Engineer: A lone aspartate supplies the only charge in this largely nonpolar site on an Acidobacteriota protein, the peptidase C-terminal archaeal/bacterial domain-containing protein.

Target: MRRLTLPLAGLLCALGAAACGSSLLSQIPTAPSSSPKTDTFAGQLTTNGGTSFSFTTVASGPVKATLTDVGGGVAIGFSLGTWDGTTCHLVMANDAAVAGAVLSGTASSAGTYCVRVYDPSPSTVTDAVSYSVNVEYPGPKT

Starting minibinder: EELFEVEVELDDNLKFKFTVSPVAILRYDGYRFIFRYDPKTGTATVIVIKDGKIVAYRFKPGEKSSSDKISFKFKRKKPQ

Backbone model:
Amino acid sequence: MRRLTLPLAGLLCALGAAACGSSLLSQIPTAPSSSPKTDTFAGQLTTNGGTSFSFTTVASGPVKATLTDVGGGVAIGFSLGTWDGTTCHLVMANDAAVAGAVLSGTASSAGTYCVRVYDPSPSTVTDAVSYSVNVEYPGPKT
Amino acid sequence: EELFEVEVELDDNLKFKFTVSPVAILRYDGYRFIFRYDPKTGTATVIVIKDGKIVAYRFKPGEKSSSDKISFKFKRKKPQ
């Protein structure tokens, strides 16, 4: 007595695999909407001074700001924030940053952000101090 | 000069990272973190200041140090 009325469970699995194949396509990540872009900023920091540099992300994604150089080995203020058109609103900061300091976070959306370098307390910077900053962020797809 | 990656997690929702020297003064969202690494003991202290309250955490590289709402982890970074 032979029933190959088959619950070809194998056949059902094959159909399920085809359907799962369609579902698996919905699980495949979409192509990235951005690519990493790096901006470089440099200048001199004066006593009680501060300078902001804005950058615009085209998508959500990682933001990494690096204080690549500071003249004279001086520890300075270094911050990452959101840009409202005139002011860099602080999100995170290091008030004793030296060369090699990094601030890493995630932009939650496309938008305009900023880095700032500053004299962290009254007269910590006694002469002009050179600096260089790199910022890596979600830029236009290339 | 020796650098450290310090990762901070607030309320399990929010992670952010700093690369710092053995002493650093960090700010995030009204928090202030004072990080100090002691090479003699191989441990770090983070002093957390928020709304006038002060809490100190002590930990080793790769170790988490945490309370109900804040956790810390740090590791040495290799020189570039």

How do they meet?

Analyst: Every structure and binding effect here is computed, not measured. The binder's second strand pairs through its backbone with target Val102 and Ser104, and its third with target Ala93 and that aspartate, Asp95. Binder Phe16, Phe18 and Tyr28 gather around target Met92. This design is our first reference.

Engineer: Would I25Q, in the third strand, be worth keeping?

Analyst: No, predicted binding declines sharply. Binder Ile25 rests against target Asp95 and shares a backbone hydrogen bond with it. Glutamine yields no reliable pose, perhaps because a flexible polar chain fits there poorly.

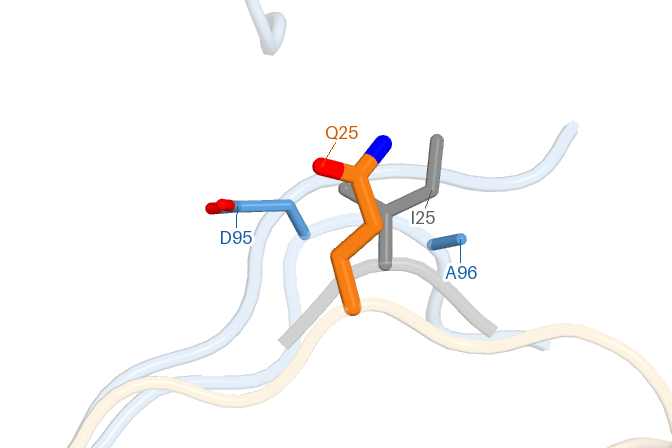
I25Q near target Asp95 and Ala96, with the old side chain gray, the new one orange and target residues blue. These views use one predicted model apiece and draw its polar contacts as dashes; the text counts only contacts that most of the models share.

Engineer: What's the verdict on I25P?

Analyst: Favourable: modelled binding improves greatly, making this the reference. Proline keeps the Asp95 contacts and also reaches target Ala96. Further along, binder Arg27 meets target Leu90, and binder Asp29 gains a backbone bond to target Val91. The ring may hold the strand in a shape that pairs more fully.

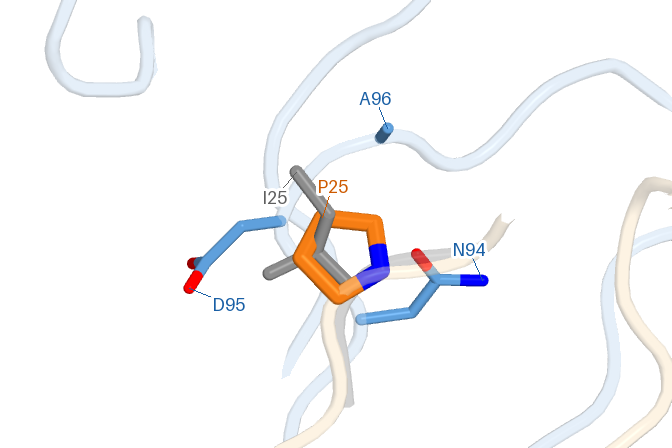
I25P beside target Asn94, Asp95 and Ala96.

Engineer: Is the L3F variant better, worse or tied?

Analyst: A predicted tie, so leucine stays. This binder loop residue lies against target Gly100. Phenylalanine also reaches target Val98, with no evident benefit.

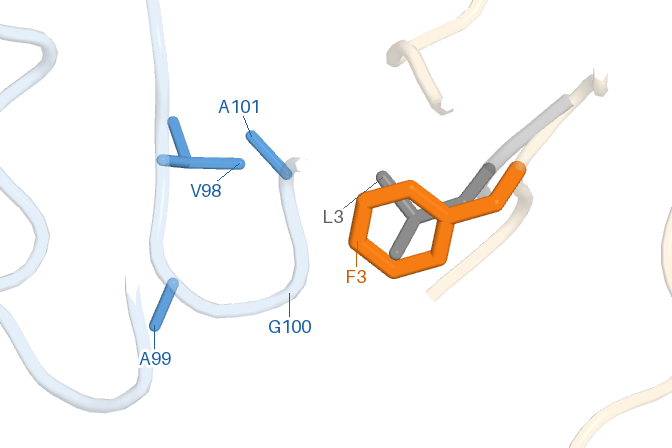
L3F beside target Val98, Ala99, Gly100 and Ala101.

Engineer: Is S21D worth adopting?

Analyst: No, expected binding falls steeply. Ser21, in a binder loop, only grazes target Ala96 and Val98, and aspartate leaves the placement uncertain. A charge may be costly beside those nonpolar groups, or space may be short.

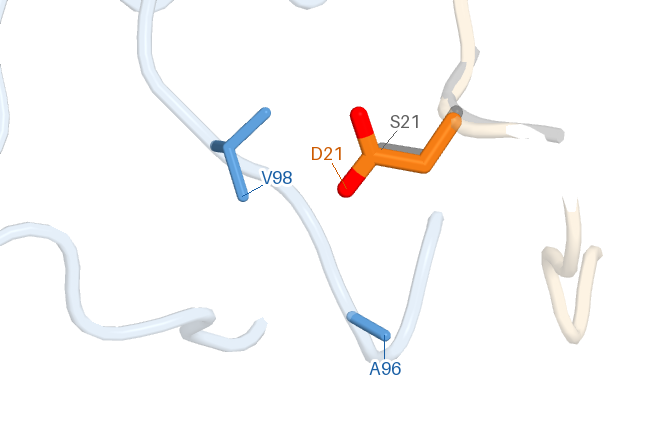
S21D near target Ala96 and Val98.

Engineer: Your verdict on L26W?

Analyst: Unfavourable, with far weaker predicted binding. Leu26, in the binder's third strand, leans on target Asn94. Tryptophan gives no dependable complex, possibly because its broad rings do not fit.

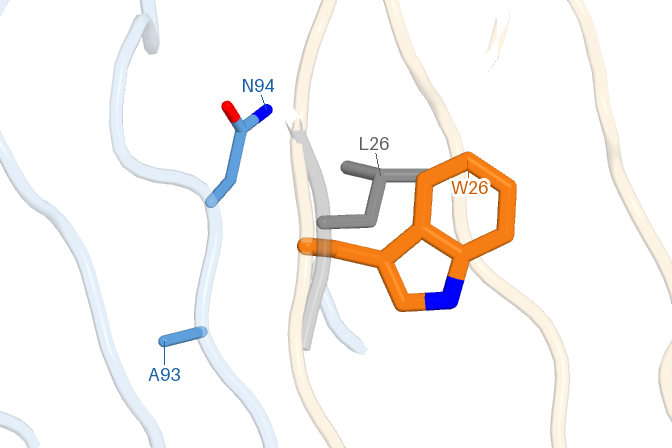
L26W near target Ala93 and Asn94.

Engineer: Tag T19I as better, worse or tie.

Analyst: Better in the prediction, and it becomes the reference. Both residues, in the binder's second strand, touch target Val102 and bond to its backbone. Isoleucine keeps threonine's strand-friendly branching but drops the hydroxyl, which plausibly suits a valine neighbour.

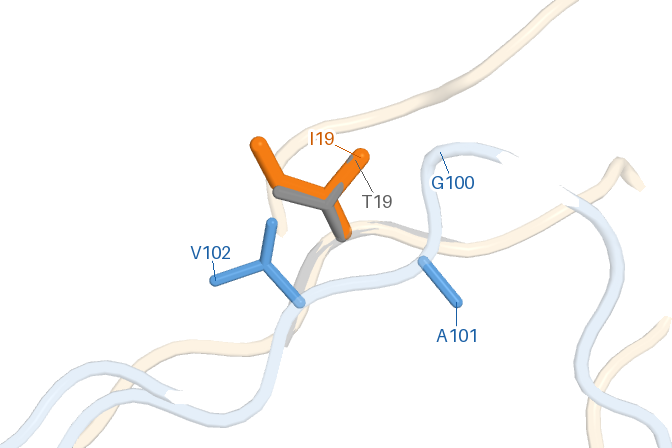
T19I beside target Gly100, Ala101 and Val102.

Engineer: Would you keep I19T+P25G+I70Y?

Analyst: No, computed binding declines greatly. Binder Thr19 retains the Val102 backbone bond and adds target Asn94 and Ala101, but Gly25 merely brushes the target, and position 70 has no steady contact either way. The binder shifts, parting its Leu3 from target Gly100 and loosening Arg27's fit against target Ala93. Glycine's flexibility may contribute, though no change is isolated.

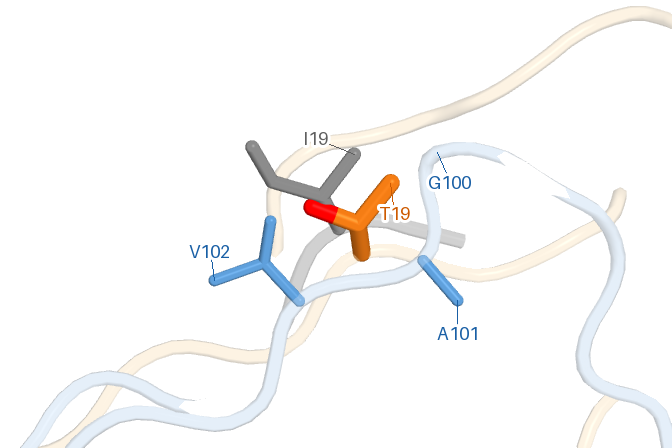
I19T beside target Gly100, Ala101 and Val102.

Engineer: How do you judge L3I+I19V+R27Y?

Analyst: Unfavourably: modelled binding is much weaker, with no trustworthy pose. Binder Arg27 forms a salt bridge with target Asp95 and a hydrogen bond with target Tyr118, and tyrosine cannot supply that charge. But the residues meeting target Gly100 and Val102 change too, so the cause is unsettled.

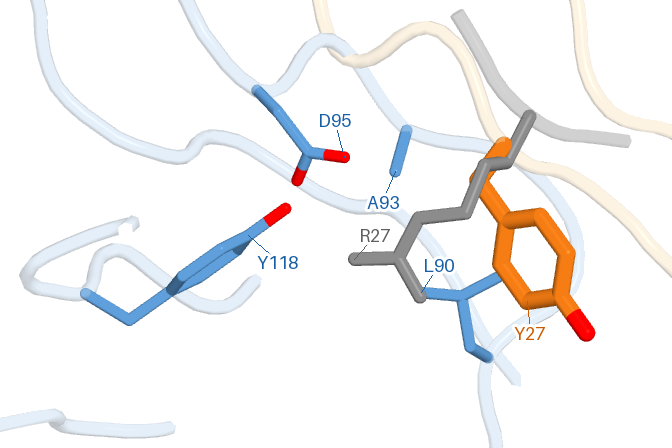
R27Y overlaid on the earlier pose, with target Leu90, Ala93, Asp95 and Tyr118.

Engineer: Better, worse or tie for P25I?

Analyst: Far worse, as predicted. Isoleucine still holds target Asp95, but the Ala96 contact goes, along with binder Arg27's touch on Leu90 and Asp29's bond to Val91. Binder Ile19 newly meets target Ala101 without making up the loss. This reversal supports the idea that proline organizes the strand.

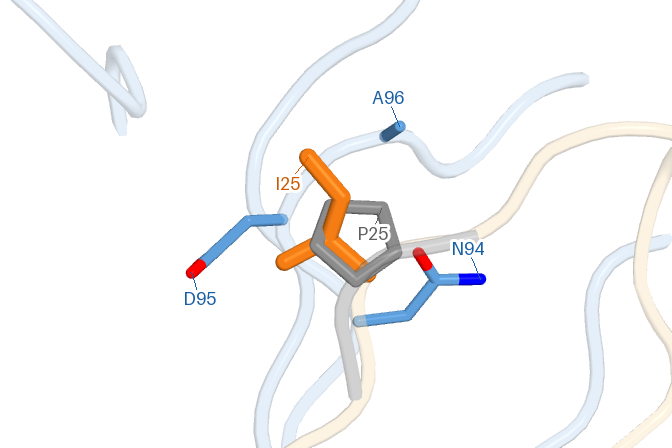
P25I beside target Asn94, Asp95 and Ala96.

Engineer: Is I47T worth keeping?

Analyst: Not especially; predicted binding barely changes. Neither residue at this position in the binder's fifth strand steadily touches the target.

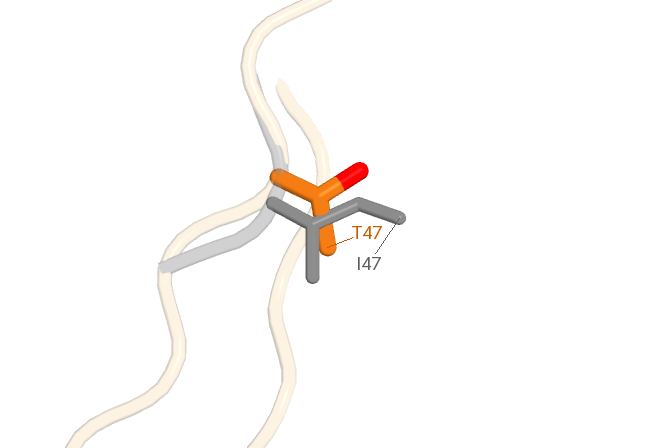
I47T, with no target residue near enough to draw.

Engineer: And the verdict on P25S+L26V+R27N?

Analyst: Unfavourable, with much weaker expected binding and no convincing placement. The third strand loses its proline ring, the leucine against target Asn94 and the charge facing target Asp95 all at once. Any of these could matter.

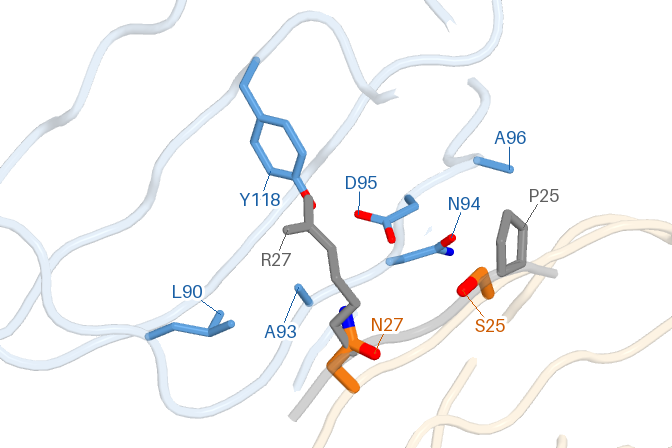
R27N and P25S with target Leu90, Ala93, Asn94, Asp95, Ala96 and Tyr118.

Engineer: Which tag fits F18Y+A24E+Y28F?

Analyst: Worse, by a wide predicted margin, and the pose is unresolved. In the reference, binder Phe18 covers target Met92 and Leu103, Tyr28 covers Val91 and Met92, and Ala24 skims Asn94. A hydroxyl among those nonpolar groups or a long acid replacing alanine could be disruptive, but the changes cannot be separated.

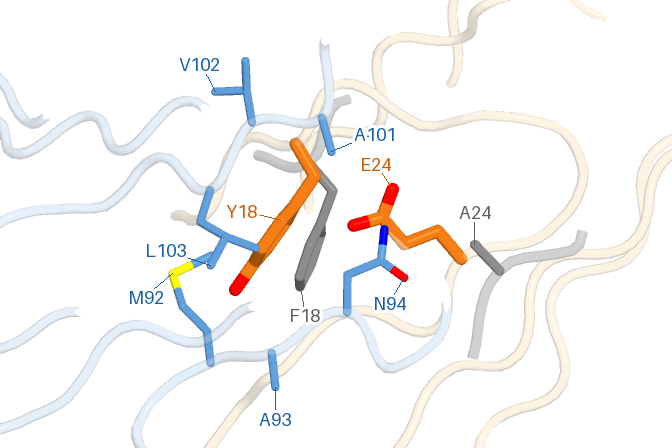
F18Y and A24E overlaid on the earlier pose, with target Met92, Ala93, Asn94, Ala101, Val102 and Leu103.

Engineer: Would S21V be worth adopting?

Analyst: No, modelled binding drops sharply. Valine loses serine's light touch on target Ala96 and Val98, the binder moves, and its Leu3 leaves target Gly100. Since aspartate also fares badly, charge cannot be the whole explanation; this loop may need serine's small size or backbone preferences.

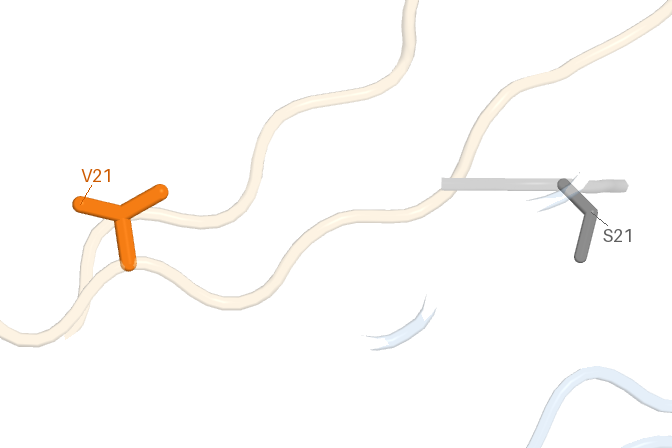
S21V with the old binder overlaid on the new pose and no target residue near enough to draw.

Engineer: What's your call on D29I, in the loop after the third strand?

Analyst: Neutral, with predicted binding about the same. Isoleucine keeps the backbone bond to target Val91 and also nestles against it, while binder Tyr28 loses target Met92. Those effects may cancel.

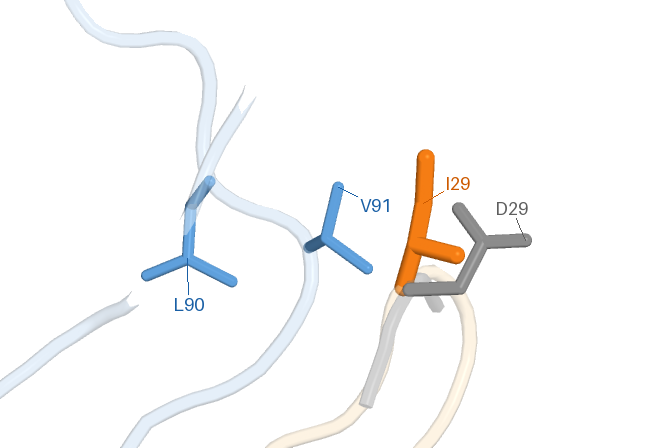
D29I beside target Leu90 and Val91.

Engineer: How would you tag D29N?

Analyst: A computed tie, so aspartate stays. Asparagine removes the charge and preserves the bond to target Val91, suggesting that the backbone does the work here.

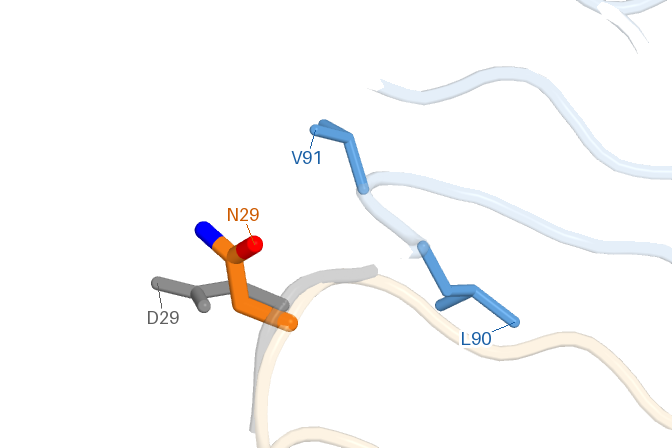
D29N beside target Leu90 and Val91.

Engineer: Should we keep K17E+G42D+Y57F?

Analyst: Yes, predicted binding improves, and this becomes the reference. Binder Glu17 makes the same backbone bond to target Ser104 as lysine, while positions 42 and 57, in the fifth and sixth strands, have no steady target contact before or after. The contacts do not explain the gain, and no single change can be credited.

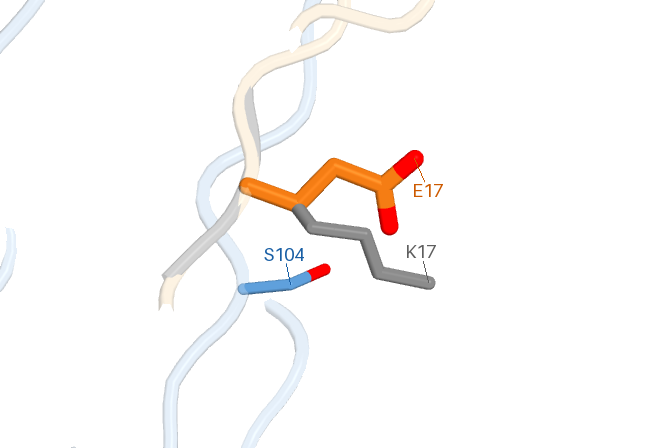
K17E near target Ser104, with the old binder overlaid on the new pose.

Engineer: What's the verdict on I54V?

Analyst: Neutral: expected binding hardly moves, so isoleucine remains. This trims a side chain in the binder's sixth strand, where neither version makes lasting contact with the target.

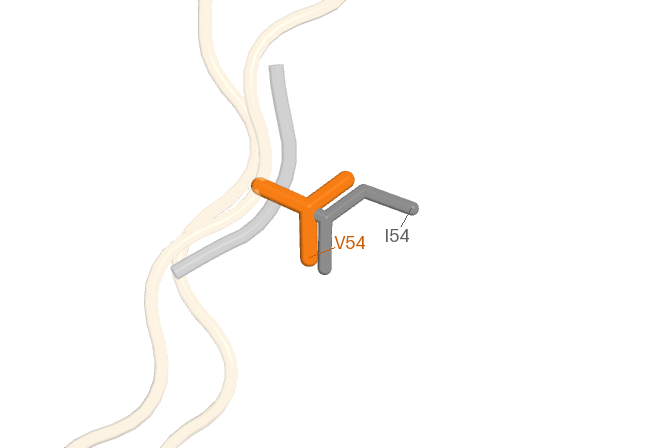
I54V, with no target residue near enough to draw.

Engineer: Is P25S better, worse or tied?

Analyst: Much worse in the model. Serine preserves the backbone bond to target Asp95 but no longer sits snugly against it or Ala96. The bond alone seems insufficient without the ring's shape and rigidity.

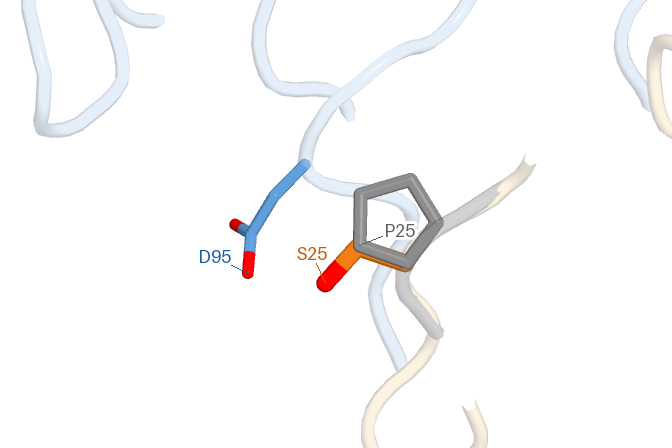
P25S near target Asp95, with the old binder overlaid on the new pose.

Engineer: Would L3F+N13D+L26V be worth keeping?

Analyst: No, predicted binding declines steeply, and no credible pose emerges. L3F, by target Gly100, is neutral alone in an earlier reference, and binder Asn13 has no steady target contact. That casts suspicion on shortening Leu26 against target Asn94, though this variant does not prove it.

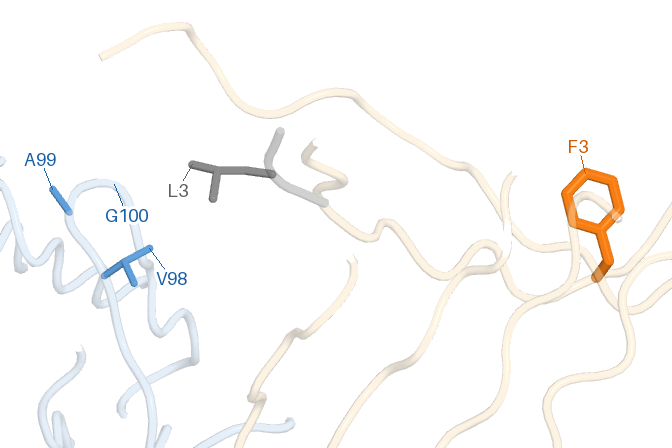
L3F overlaid on the earlier pose, with target Val98, Ala99 and Gly100.

Engineer: Which design comes out best overall?

Analyst: The one carrying K17E+T19I+I25P+G42D+Y57F. Its modelled interface is confident, and its predicted binding is far better than the start's.

Final sequence: EELFEVEVELDDNLKFEFIVSPVAPLRYDGYRFIFRYDPKTDTATVIVIKDGKIVAFRFKPGEKSSSDKISFKFKRKKPQ

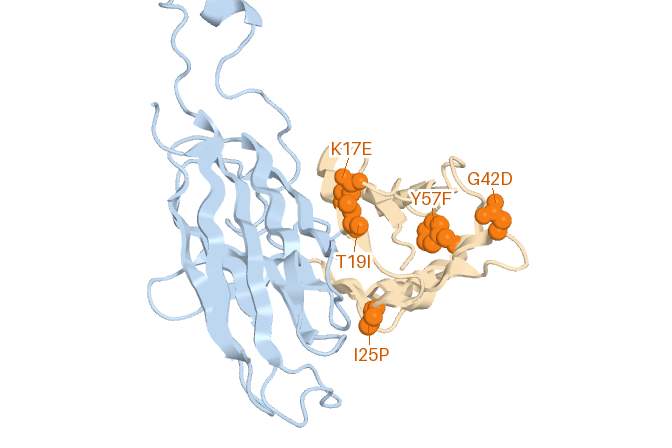
The whole final complex, with the target pale blue, the binder pale orange and side chains that differ from the start as orange spheres.

Engineer: So what does this target want from a binder?

Analyst: The predictions favor two stretches of backbone pairing: binder positions 17 and 19 with target Ser104 and Val102, and positions 25, 27 and 29 with target Asp95, Ala93 and Val91. The clearest side-chain preferences are proline at 25, against Asp95 and Ala96, and nonpolar isoleucine over threonine at 19.

The best design also keeps aromatics at binder positions 16, 18 and 28 around target Met92, leucine at 26 on Asn94, and arginine at 27 reaching Asp95 and Tyr118, although the aromatics and arginine are never changed alone. Positions 3 and 29 tolerate some variety, and extra contact there brings no predicted gain. The models argue against replacing Pro25, putting tryptophan at 26, or exchanging the small Ser21 for aspartate or valine.